User: The target is regulatory protein LuxR from Rhizobiaceae, possibly just one domain of it: MVDLSPVELSLFDAIAKRLFWKLLELTDPEIMAELVSRVEVQMTRREMEALHYLADGMTSNDIGKVLDISSHTVDWYMNGIQEKLKAKNRHHVVALAFRLGLIS

The starting binder is a nanobody, numbered sequentially along its chain: QVQLVESGGGLVQAGGSLRLSCAASGITLSSYVTGWYRQAPGKERELVAGIYSGSGSTYYADSVKGRFTISRDNAKNTVYLQMNSLKPEDTAVYYCAAINLDDDDKEYWGQGTQVTVSS

Co-folded model of the target and the binder:
């Protein structure tokens, strides 16, 4: 166990706060709020279902089996989500979905 | 009975162009998500381009962006794929599909048309 002096604890806290403020500077709150609002209005029930399974690491084939639809139909839902989130790929879809609070 | 009939495939030299057509009967294509898939020998079928119902928003695979254009003619109940700057890698059987997304999710498929791009 490492014991830290009050000065050392204060220094670590200051570094953490500086990193937090730096990250906040890089995120434009108005752009983020607009993105969240547009995505929340546009997501369908099927898209949300597919998104949850995607976040669990399931393939289009796996998702199709669970939802009783073809993998091709799953791909259309995925492409729709990707377009709504302006994501570059499915990994980015999952990352943005967590950031926006669409999944937990 | 629902039927999708592809046409316009053939043999073309690299750099050339082809226009595929998918004529539908038994459904109104504007109410369906429609798209073009392709399957090369030994590979899985992949979505190449699509057009969503209602809005007409389009999708393109990265490998064809800027070279292929999908369009829909509602009066003729037909979807087209204009393929420009063709490469040998575009060689495949091209399939038209229509999917009743966010409804019963029923799929209809054409029989496919061969596209062969020679170097």
């Amino acid at each position: 166990m490492v014991d830290l002096s009050p000065v050392e604890l204060s220094l670590f806290d200051a570094i953490a706060k500086r990193l937090f403020w730096k990250l906040l500077e890089l995120t434009d709150p108005e752009i983020m709020a607009e993105l969240v609002s547009r995505v929340e209005v546009q997501m369908t029930r099927r898209e949300m279902e597919a998104l949850h399974y995607l976040a669990d690491g399931m393939t289009s084939n796996d998702i199709g089996k669970v939802l009783d639809i073809s993998s091709h139909t799953v791909d259309w839902y995925m492409n729709g989500i990707q377009e709504k989130l302006k994501a570059k790929n499915r990994h980015h879809v999952v990352a943005l979905a967590f950031r926006l609070g669409l999944i937990s | 009975q629902v039927q999708l009939v592809e046409s316009g495939g053939g043999l073309v030299q690299a750099g050339g162009s082809l226009r595929l057509s998918c004529a539908a009967s038994g459904i109104t294509l504007s109410s369906y998500v429609t798209g073009w898939y392709r399957q090369a020998p030994g590979k899985e079928r992949e979505l190449v381009a699509g057009i969503y119902s209602g809005s007409g928003s389009t999708y393109y695979a990265d490998s064809v962006k800027g070279r292929f254009t999908i369009s829909r003619d509602n009066a003729k109940n037909t979807v087209y794929l204009q393929m420009n700057s063709l490469k040998p890698e575009d060689t495949a059987v091209y399939y038209c599909a229509a999917i009743n997304l966010d409804d019963d999710d029923k799929e209809y498929w054409g029989q496919g048309t061969q596209v062969t791009v020679s170097s």

Where is the site?

Expert: It spans target residues R46, H72, T73, W76, Y77, N79 and G80 in helices, and T44, I69 and S70 in loops. Every structure and outcome here is a computer prediction, not a measurement.

User: Trial 1 makes G50→E and Y59→G in the binder's CDR2. Does this variant lose predicted affinity for the target?

Expert: Yes, predicted affinity is lost. The mutations add a charge and remove an aromatic ring, but neither the start nor the variant has a reliable pose, so contacts cannot explain the loss.

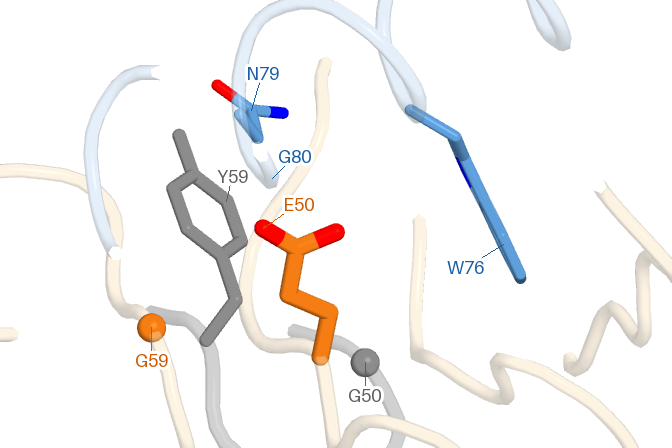
G50→E and Y59→G with target W76, N79 and G80; old side chains are gray, new ones orange and target residues blue. Only one of the repeated predictions is pictured each time, with dashes for its possible hydrogen bonds; the discussion ignores those that don't recur across predictions.

User: Trial 2 pairs Y52→Q in CDR2 with E107→T in CDR3. Is modelled binding tightened or loosened?

Expert: Loosened, by the look of the prediction. A ring and a negative charge give way to neutral polar groups, and the binder's placement stays uncertain.

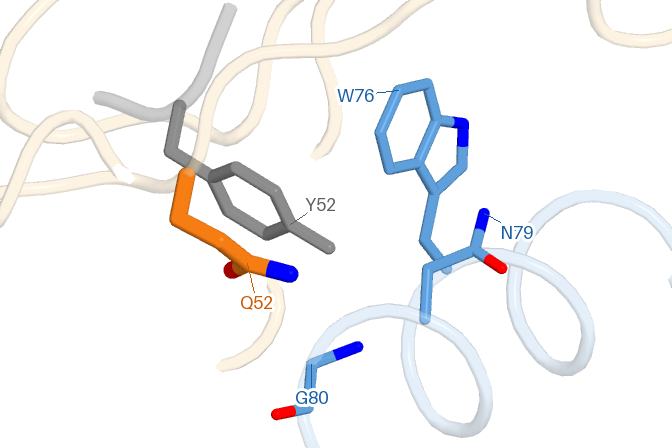
Y52→Q with target W76, N79 and G80.

User: If trial 3's variant, with Y52→S, L101→E and E107→D, were made, would it be expected to lose grip?

Expert: Yes, its grip is expected to loosen. Two side chains shorten and a hydrophobic CDR3 residue turns acidic, with no dependable pose to show which matters.

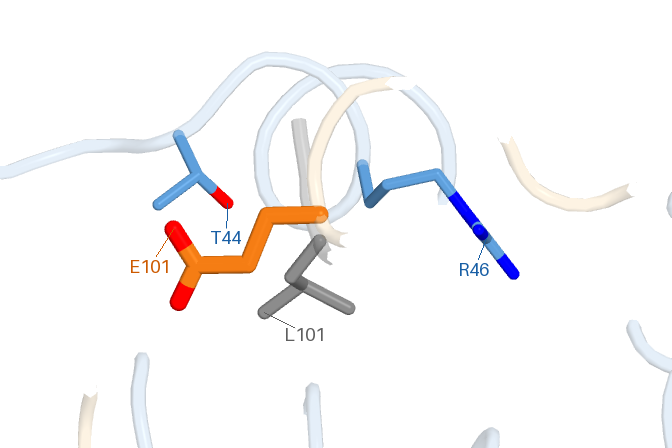
L101→E with target T44 and R46, the old binder overlaid on the new pose.

User: Is trial 4's variant, with G50→L and D105→S, a stronger binder in the prediction?

Expert: No, it's predicted to be weaker. CDR2 gains bulk and CDR3 loses a carboxylate, but no trustworthy contacts emerge.

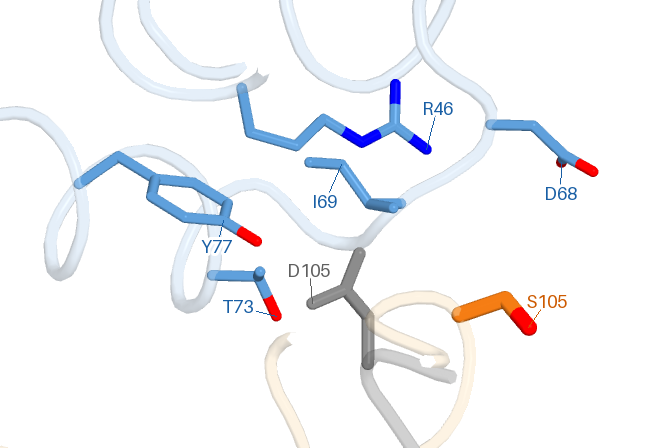
D105→S with target R46, D68, I69, T73 and Y77.

User: True or false: G50→Y, L101→Y and E107→S in trial 5 would boost predicted affinity.

Expert: False; predicted affinity goes down. Tyrosines can both cover surface and form hydrogen bonds, yet adding them here leaves the docking unresolved.

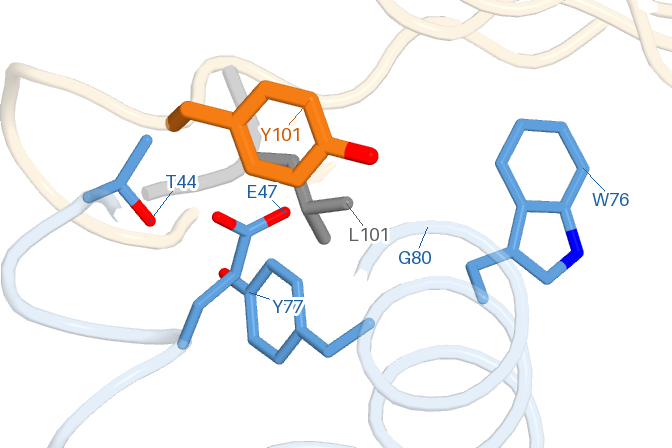
L101→Y with target T44, E47, W76, Y77 and G80, the old binder overlaid on the new pose.

User: Evaluate trial 6, Y52→L with E107→L: better predicted binder, worse, or equivalent?

Expert: A worse binder, as computed. Both side chains lose their ability to hydrogen-bond, though the pose is too doubtful to say whether that is the cause.

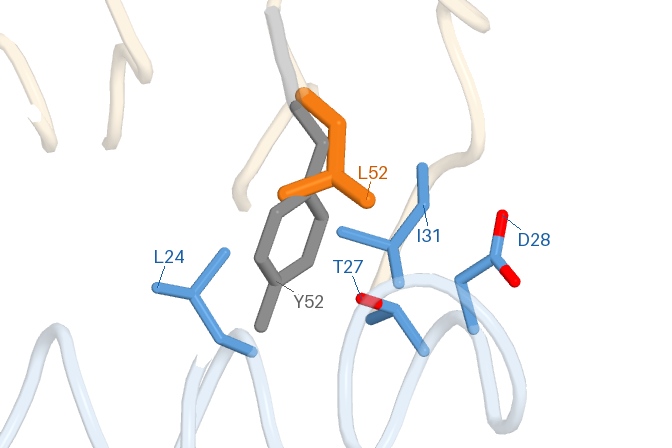
Y52→L with target L24, T27, D28 and I31, the old binder overlaid on the new pose.

User: Trial 7 makes L101→F and E107→S. Does the variant lose predicted affinity?

Expert: Yes, it does in the prediction. CDR3 becomes more aromatic and less acidic without finding a clear position on the target.

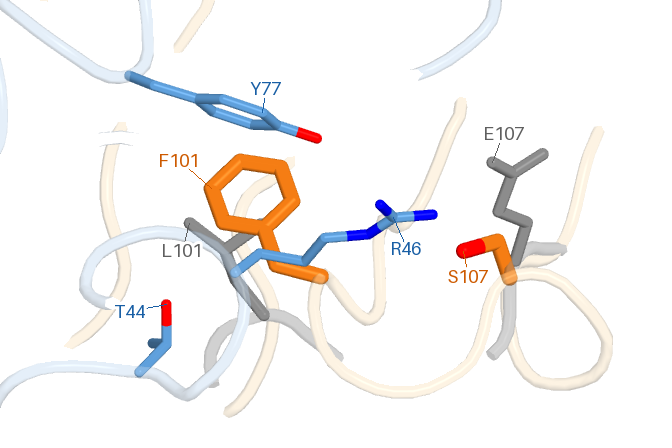
L101→F and E107→S with target T44, R46 and Y77, the old binder overlaid on the new pose.

User: With trial 8's V33→I and T34→H in CDR1, is modelled binding tightened or loosened?

Expert: Loosened, going by the model. Both side chains grow, and there are no credible contacts to interpret.

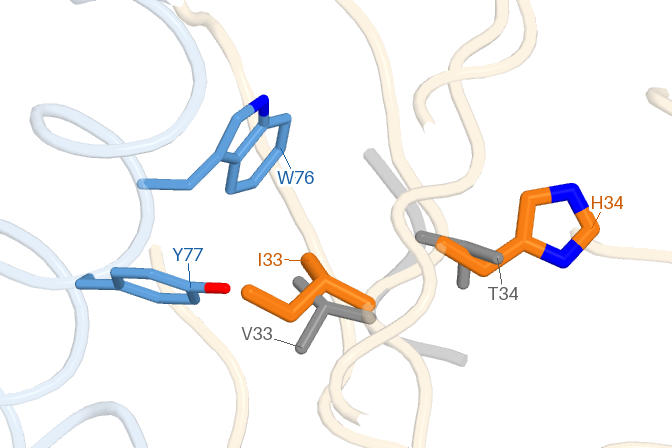
V33→I and T34→H with target W76 and Y77, the old binder overlaid on the new pose.

User: Trial 9 combines Y52→Q and D105→W. Would that variant be expected to lose grip?

Expert: Yes, a looser grip is expected. CDR2 gives up a ring while CDR3 trades a small acid for a large one-sided bulk of indole, and the pose remains unsettled.

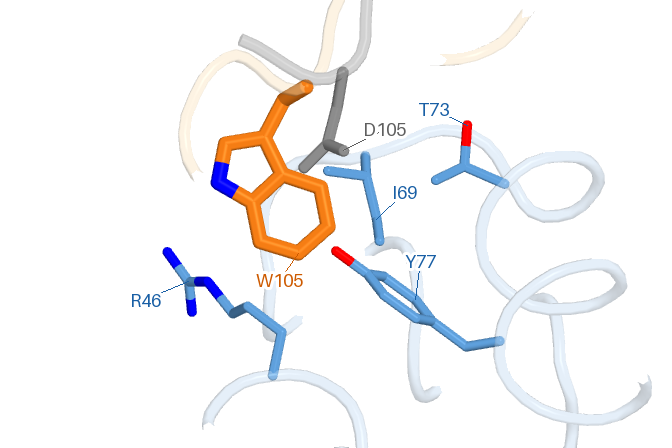
D105→W with target R46, I69, T73 and Y77.

User: Is trial 10's variant, with Y52→M, D102→F and E107→S, predicted to bind more strongly?

Expert: No, it's a weaker predicted binder. It sheds two CDR3 acids and the CDR2 tyrosine, again without a convincing pose. The start remains the best design so far.

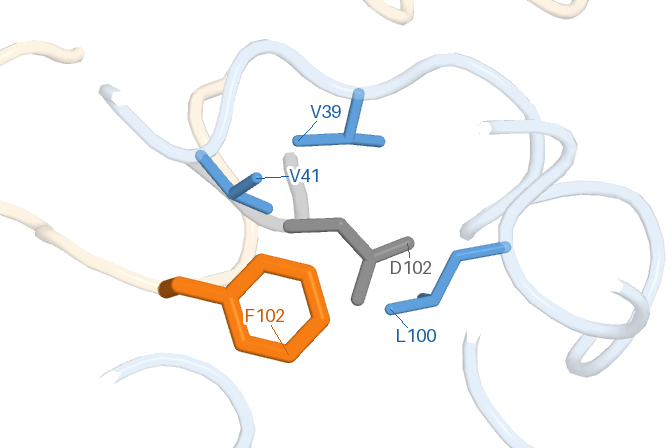
D102→F with target V39, V41 and L100, the old binder overlaid on the new pose.

User: True or false: trial 11's I51→V and Y59→L, both in CDR2, would boost predicted affinity.

Expert: True, predicted affinity goes up, and a well-defined pose appears. The binder's L59 rests against target W76 and N79, while V51 only grazes W76. Leucine may fit beside that indole better than the larger tyrosine, while offering surface that trial 1's glycine lacks. The mutations come together, so neither gets sole credit. Both carry forward in the best design so far.

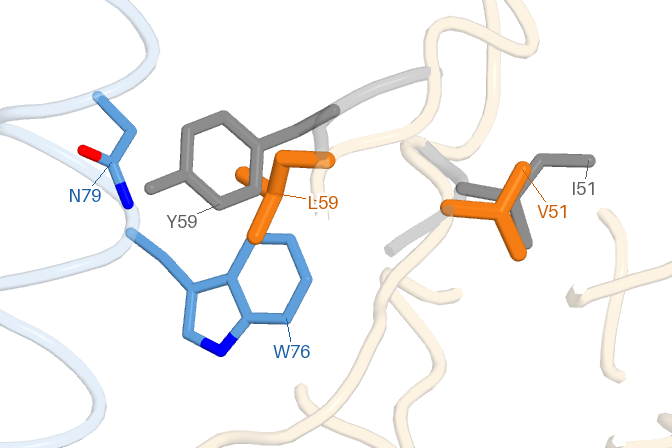
Y59→L and I51→V with target W76 and N79.

User: Evaluate trial 12, Y52→W with L101→F: better predicted binder, worse, or equivalent?

Expert: A far worse binder, as predicted. In the best design so far, Y52 hydrogen-bonds to the backbone of target W76 and G80 and lies against W76, N79 and G80. The binder's L101 nestles against target W76 and Y77. With the mutations, the pose is no longer reliable. Tryptophan lacks tyrosine's hydroxyl, and both replacements are larger, so lost bonds or crowding could be responsible. Neither is kept.

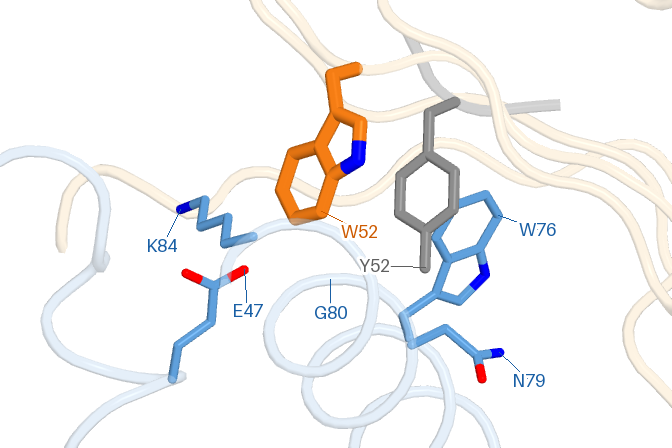
Y52→W with target E47, W76, N79, G80 and K84.

User: Trial 13 makes Y52→R, I99→V and D105→S. Does the variant lose predicted affinity?

Expert: Yes, a great deal of predicted affinity is lost, along with any clear pose. Besides Y52's backbone bonds, the mutations disturb I99, which sits against target T73 and W76, and D105. That aspartate forms a salt bridge with target R46, hydrogen-bonds to Y77 and contacts I69, T73 and Y77. Serine cannot supply its charge, valine offers less surface than isoleucine, and arginine is a poor mimic of tyrosine. Any of these may contribute, and all are dropped.

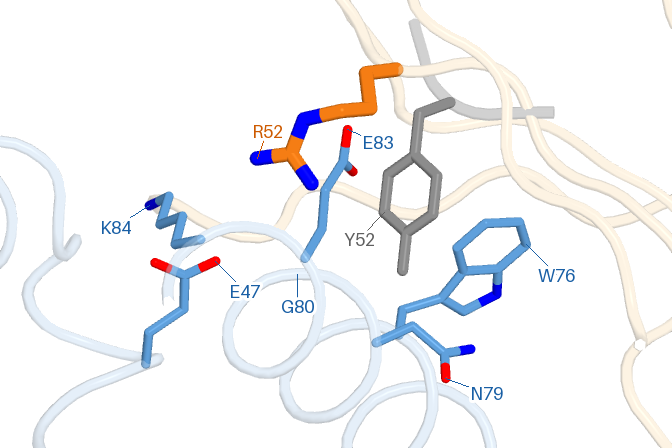
Y52→R with target E47, W76, N79, G80, E83 and K84.

User: With trial 14's T34→M in CDR1 and I99→F in CDR3, is modelled binding tightened or loosened?

Expert: Much tightened, by the look of the prediction. Where I99 meets target T73 and W76, F99 lies against H72 and W76. A phenyl ring plausibly suits those aromatic neighbours better than a branched aliphatic chain. Binder position 34 only brushes W76 before and after, so the contacts point toward F99, though it is never tested alone. Both mutations join the best design so far.

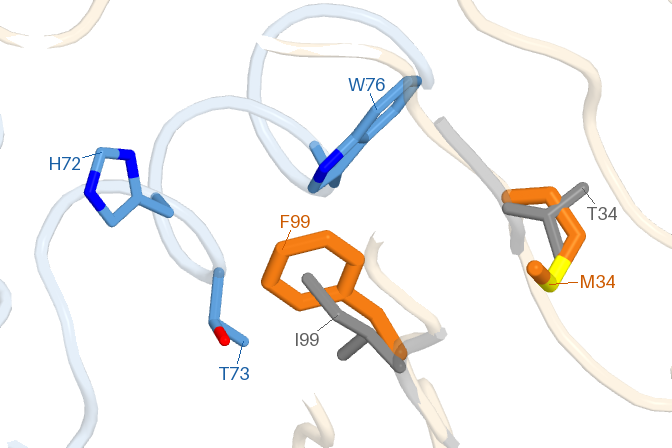
I99→F and T34→M with target H72, T73 and W76.

User: If trial 15's variant, with T58→L in CDR2 and K106→T in CDR3, were made, would it be expected to lose grip?

Expert: No, its predicted grip stays about the same. Neither position touches the target consistently before or after, which may be why the changes matter little. The best design so far stands.

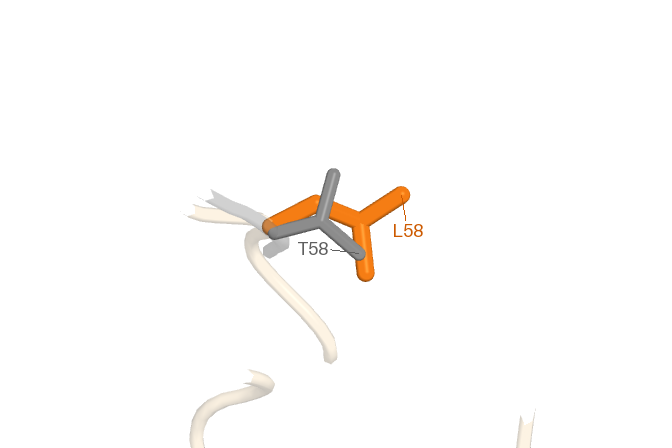
T58→L, the old binder overlaid on the new pose, with no target residue near enough to draw.

User: Is trial 16's variant, with V33→A, S57→A and T58→L, a stronger predicted binder?

Expert: Yes, it's predicted to be stronger. Binder position 33 leans on target W76 as either valine or alanine, while 57 and 58 make no lasting target contact. Elsewhere, the binder's L47 loses contact with W76, and Y52 with N79. A smaller residue at 33 may let W76 settle more comfortably, which would fit trial 8's result with the larger isoleucine, but the contacts don't establish the cause. All three mutations are kept.

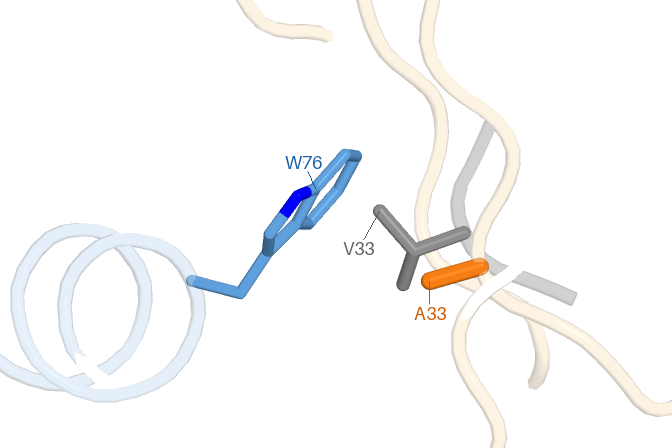
V33→A with target W76.

User: Which design is best overall?

Expert: The trial 16 design, whose predicted binding is far better than the start's and whose interface is confidently modelled. It carries V33→A, T34→M, I51→V, S57→A, T58→L, Y59→L and I99→F: QVQLVESGGGLVQAGGSLRLSCAASGITLSSYAMGWYRQAPGKERELVAGVYSGSGALLYADSVKGRFTISRDNAKNTVYLQMNSLKPEDTAVYYCAAFNLDDDDKEYWGQGTQVTVSS

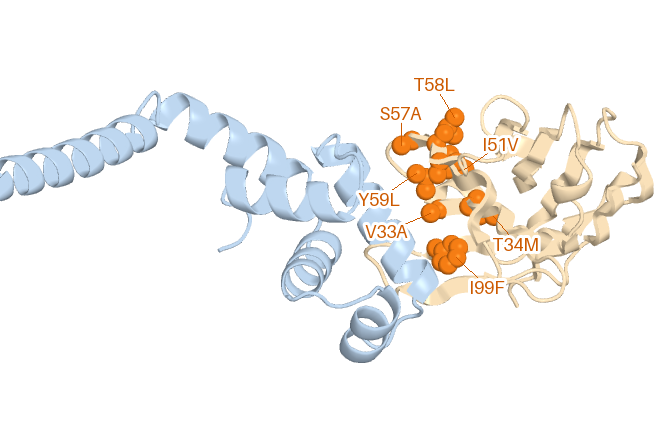
The whole final complex, with the target pale blue, the binder pale orange and side chains that differ from the start as orange spheres.

User: What does this target want from a binder?

Expert: The predictions favor a close-fitting, largely hydrophobic surround for target W76. On the binder, that means small A33, aliphatic L59 and L101, and aromatic F99, which in the final model also reaches target H72 and T73. Y52 adds a ring and hydrogen bonds to the backbone of W76 and G80. The framework takes part too: Y37 hydrogen-bonds to W76, and both Y37 and W109 lie against H72.

Around that core, the predictions favor acidic CDR3 side chains. D105 pairs with target R46 and bonds to Y77, E107 bonds to S70 and T73, and D102 bonds to T44 and, through the backbone, to Y77.

They disfavor replacing Y52, L101 or those acids, and putting a side chain on G50. Every such variant has weaker predicted binding, although each carries several mutations and most lack a reliable pose for comparison. Binder positions 57, 58 and 106 offer no steady contact, so the predictions favor attention to the residues facing W76 and its polar rim.